Tuning a nanobody against desulfoferrodoxin

The target is desulfoferrodoxin from Selenomonadaceae, a non-heme iron protein from a family that reduces superoxide. The site is a patch of loops and adjoining strands that mixes charged and hydrophobic side chains.

Target sequence: MAKRFFICKESGDIVGLIHDGGGKLSCCGEDLKELKANTTDAAQEKHVPVATYDKAARKVTVVVGSVAHPMTPEHLISWIHLETKKGAQICHLTPEDKPEAVFFLAEGDEPVAVYEYCNLHGLWKAEL

Starting nanobody: QVQLQESGGGLVQAGGSLRLSCAASGSISELSAMTWYRQAPGKQREWVATMDSYRRPRYASSVEGRFTLSRDNAKNTVYLQMNSLKPEDTAVYYCNLADRYGSYWGQGTQVTVSS

All structures and binding outcomes here are computed, not measured. Numbering runs sequentially along each chain rather than following an antibody scheme.

At the start, binder Trp47, Thr50 and Arg58 surround target Pro73, while binder Ala33, Tyr37 and Ala98 meet the neighboring Glu74. In CDR1, Glu30 pairs with target Lys33, and Leu31 rests against target Asn119 and Leu120.

The first mutant, Y54H with R55V in CDR2, is predicted to bind far more weakly than the start. Binder Tyr54 lies against target Ile14, Ser78 and Tyr117, while Arg55 has no lasting partner. The mutant cannot be placed reliably. A smaller, more polar histidine may cover that patch poorly, though valine could also be responsible.

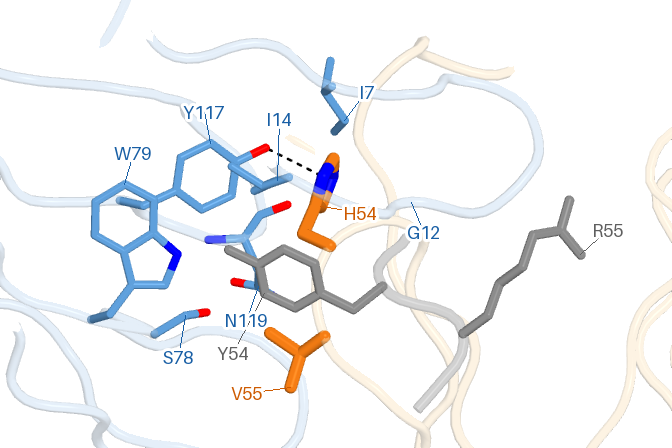
Y54H and R55V near target Ile14, Ser78 and Tyr117, with old side chains gray, new ones orange and target residues blue. Throughout, dashed lines are the polar contacts of just the one model drawn; only those that persist from model to model count as bonds in the text.

Combining Y54K with A98W in CDR3 is expected to hurt badly. No dependable binding mode emerges. Lysine replaces a packing ring with a flexible charge, and tryptophan may be too large where alanine fits against target Glu74.

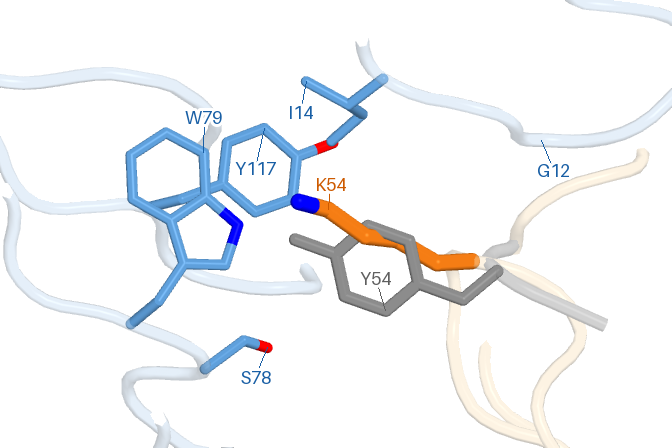
Y54K, overlaid on the starting pose, near target Ile14 and Tyr117.

With T50A and R100L, predicted affinity is much lower. Binder Thr50 originally touches target Pro73, and the backbone of Arg100 hydrogen-bonds to target His121. Alanine offers less packing surface, while leucine could in principle keep a backbone bond, but the mutant's placement is too uncertain to tell.

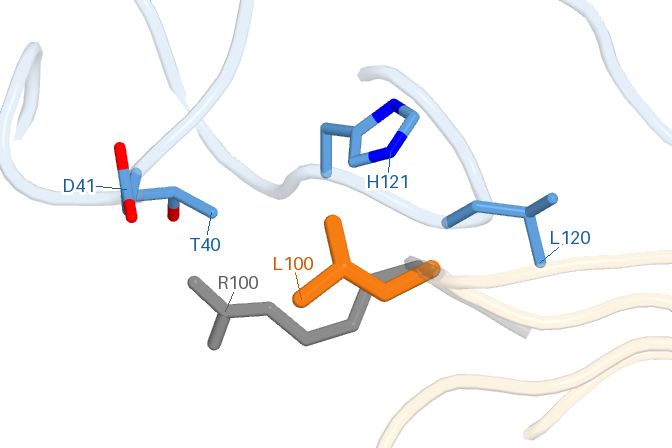
R100L beside target Thr40, Asp41 and His121.

The A33H and D99Y mutant is predicted to bind much more weakly. Binder Ala33 sits against target Glu74, and Asp99 only grazes target Leu120. Both replacements add rings, so crowding is plausible, although there is no trustworthy pose to show it.

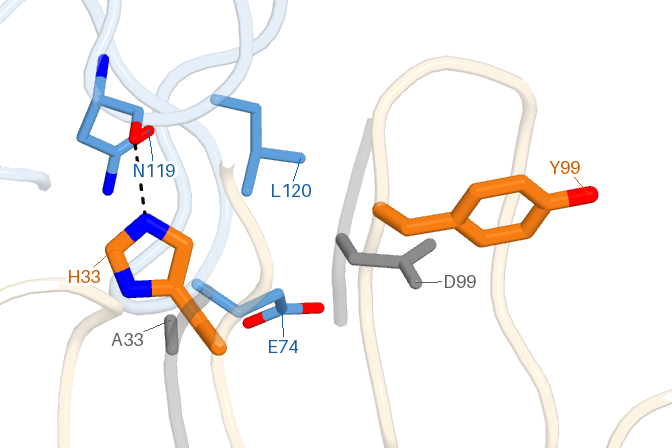
A33H and D99Y near target Glu74 and Leu120.

Going smaller at the same positions, with A33G and D99S, also sharply lowers predicted affinity. The pose is again unresolved. Glycine removes the methyl group next to target Glu74 and may loosen CDR1. Alanine could be the size that fits, but both mutants also lose binder Asp99.

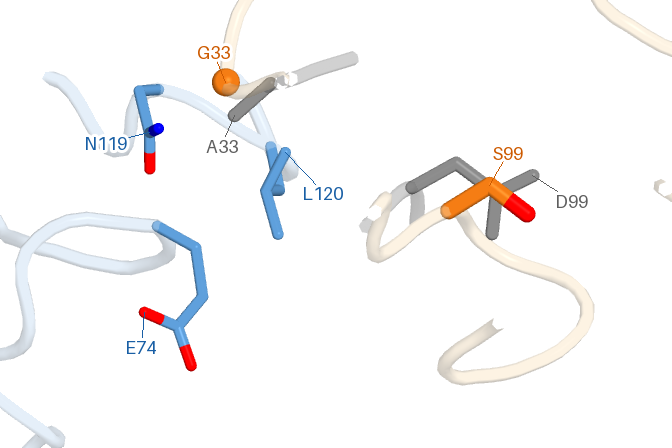
A33G and D99S, overlaid on the starting pose, near target Glu74 and Leu120.

S32N with R55T is expected to hurt greatly. Binder Ser32 only brushes target Leu120, Arg55 has no stable contact, and the mutant has no reliable placement, so the contacts do not explain this loss.

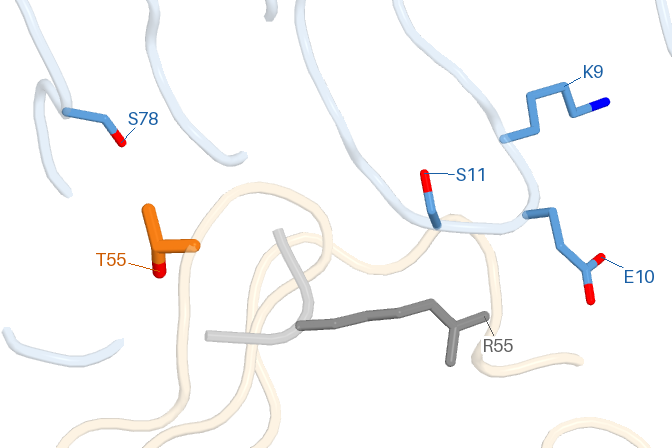
R55T, overlaid on the starting pose, near target Lys9, Glu10 and Ser11.

S32N with D52E is predicted to bind more tightly, and this mutant becomes the best design so far. Binder Asn32 stays at the fringe of target Leu120. In CDR2, Asp52 hardly reaches target Asn119, whereas Glu52, one methylene longer, lies against it and forms a hydrogen bond. That reach is the likeliest explanation, though D52E is not tested alone.

The neighbors shift too. Binder Tyr54 now rests on target Ile7 and Lys9, with a hydrogen bond to Lys33 and a backbone-to-backbone bond to Gly12. Binder Arg55 pairs with target Glu10.

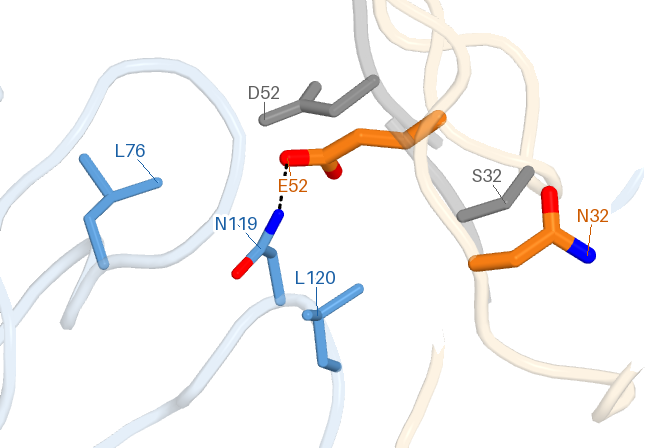
D52E and S32N near target Leu76, Asn119 and Leu120.

Adding E30G and Y54F to this design makes predicted affinity far lower. Binder Glu30 forms salt bridges with target Lys9 and Lys33, and glycine keeps neither. Phe54 still touches target Lys9 and Gly12, but it lacks tyrosine's hydroxyl, and both hydrogen bonds at this position disappear. Binder Arg55 also loses target Glu10. Either mutation could be unraveling this polar network.

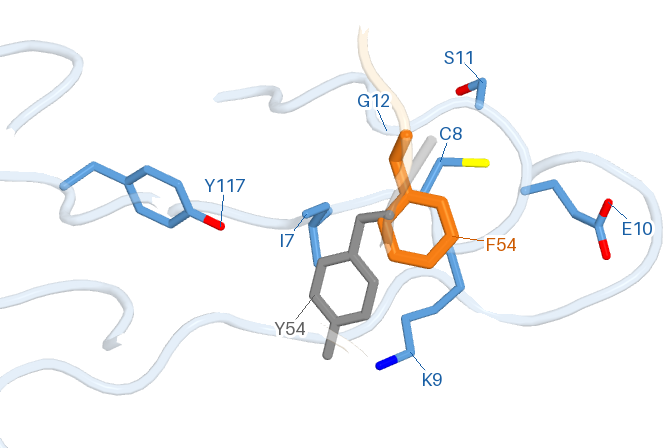
Y54F among target Ile7, Lys9 and Gly12.

The R58S and R100K mutant is predicted to bind more weakly than the best design so far. Binder Arg58 hydrogen-bonds to the backbone of target Pro73, while the much shorter serine makes no lasting contact. Lys100 keeps the backbone bond to target His121 and adds packing there. That points toward R58S, although binder Arg55 also stops packing against target Glu10.

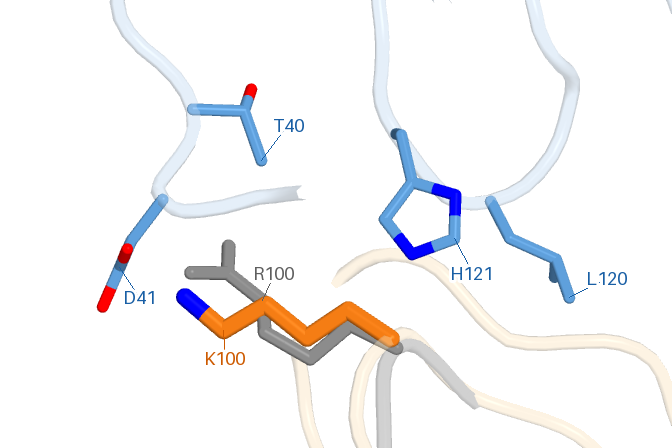
R100K beside target Thr40 and His121.

L31R together with Y54A is expected to hurt severely. Arginine puts a charge where leucine meets hydrophobic target Leu120, and alanine removes the ring lying on target Ile7 and Lys9. Either could explain why the model finds no convincing pose.

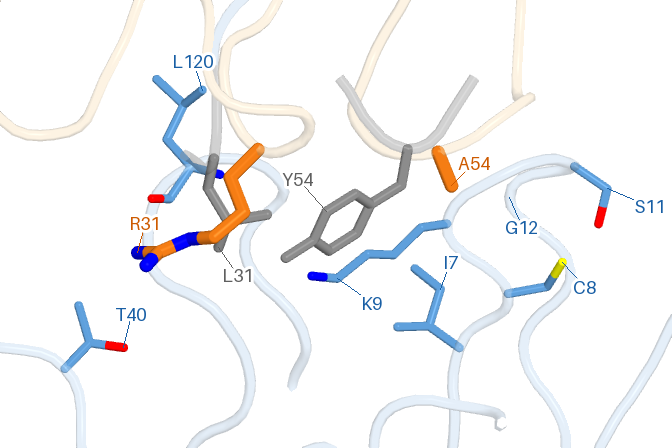
Y54A and L31R, overlaid on the earlier pose, near target Ile7, Lys9 and Leu120.

For R55L with D99N, predicted affinity drops steeply. Leucine cannot keep arginine's salt bridge to target Glu10 and only skims Ser11 and Gly12, while binder Tyr54 loses its hydrogen bond to target Lys33. Binder position 99 remains marginal to target Leu120. The visible losses are in CDR2, but an effect of Asn99 on CDR3 shape is possible.

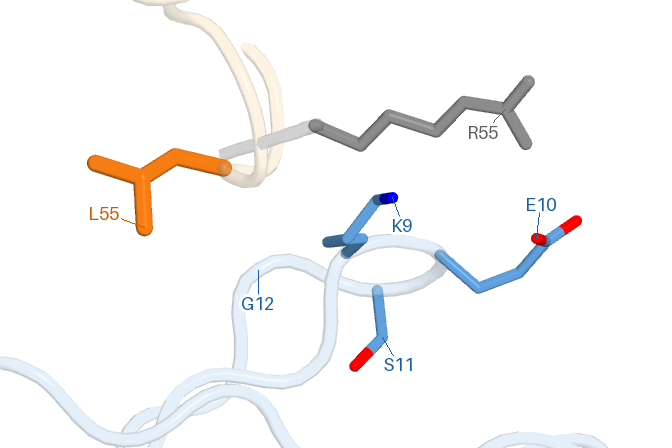
R55L beside target Glu10, Ser11 and Gly12.

Pairing R55L with R58K gives a mutant predicted to bind far more weakly. Its placement is unreliable. The charge facing target Glu10 is again gone, and lysine may not reproduce arginine's bond to the backbone of target Pro73.

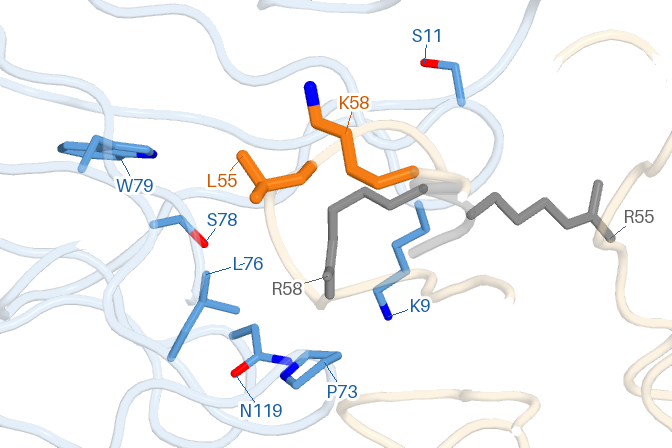
R55L and R58K, overlaid on the earlier pose, near target Ser11 and Pro73.

E30D and E52L together are expected to hurt a great deal. No clear pose remains. Aspartate keeps the charge but may fall short of target Lys9 and Lys33, and a leucine side chain cannot hydrogen-bond to target Asn119.

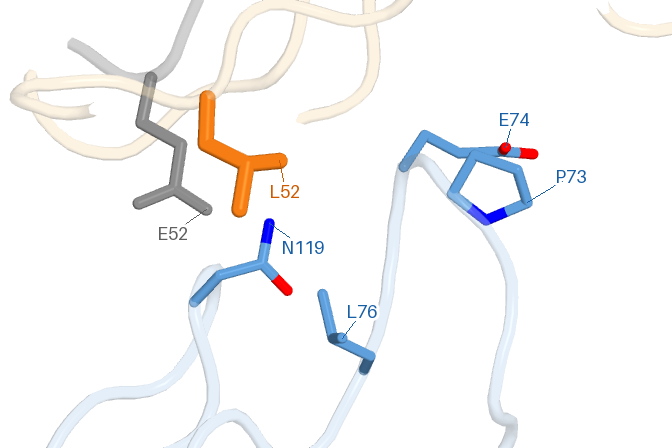
E52L near target Leu76 and Asn119.

With L31K and N32L in CDR1, predicted affinity is much lower. The mutant has no well-defined position on the target. As with arginine at binder position 31, a charge may suit target Leu120 poorly, though replacing the peripheral Asn32 could also disturb the loop.

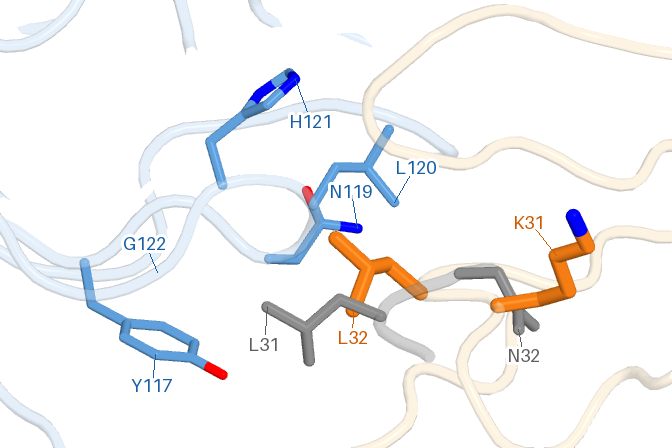
L31K and N32L, overlaid on the earlier pose, near target Asn119 and Leu120.

The L31F and R55Y mutant is predicted to bind far more tightly, and both mutations are kept. Binder Phe31 preserves the hydrophobic contact with target Leu120, and its larger side chain also reaches Lys33. Binder Tyr55 gives up the salt bridge to target Glu10, but lies against Ser11 and forms a backbone-to-backbone hydrogen bond with Lys9. Leucine makes no such bond here, so the ring may help position the loop.

Nearby, binder Tyr54 trades its hydrogen bonds to target Gly12 and Lys33 for packing against Cys8 and Lys33. Binder Arg56 gains a hydrogen bond to target Ser78, and binder Glu30 loses its bridge to target Lys9. The new contacts seem to outweigh the lost ones, but neither mutation can be credited alone.

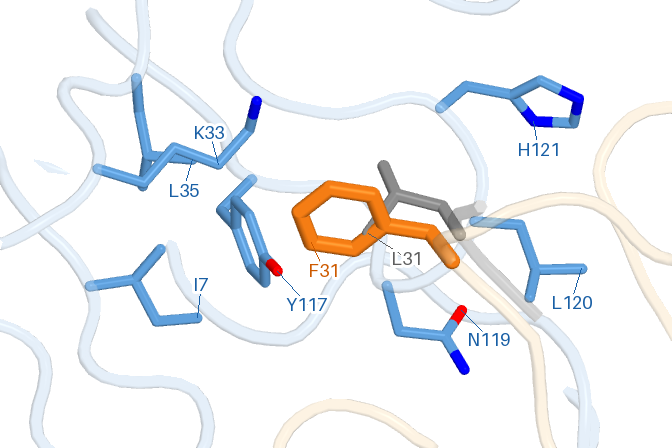
L31F near target Lys33, Tyr117 and Leu120.

The overall best design carries L31F, S32N, D52E and R55Y. Its interface is modeled with confidence, and its predicted affinity is far higher than that of the start.

Final nanobody: QVQLQESGGGLVQAGGSLRLSCAASGSISEFNAMTWYRQAPGKQREWVATMESYYRPRYASSVEGRFTLSRDNAKNTVYLQMNSLKPEDTAVYYCNLADRYGSYWGQGTQVTVSS

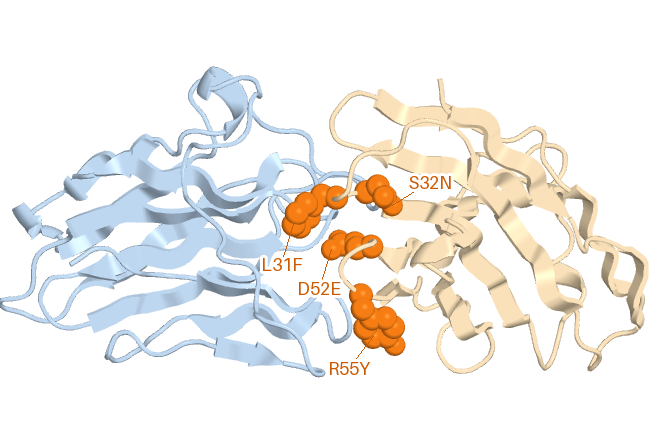
The final complex, with the target pale blue, the binder pale orange and side chains that differ from the start as orange spheres.

For this target, the predictions favor aromatic binder residues at 31, 54 and 55: phenylalanine against target Leu120 and Lys33, and two tyrosines along target residues 7 to 11. They also favor polar side chains with reach, namely binder Glu30 for target Lys33, Glu52 for Asn119, Arg56 for Ser78 and Arg58 for the Pro73 backbone. The favored design keeps Trp47, Tyr37 and the small Ala33 and Ala98 around target Pro73 and Glu74, plus the backbone bond from binder position 100 to target His121.

Since every mutation comes in a pair, the cautions are tentative. The predictions disfavor a positive charge at binder position 31, resizing Ala33, adding bulk at 98, replacing Tyr54 or Asp99, shortening Glu30 or Arg58, leucine at 52, and valine, threonine or leucine at 55.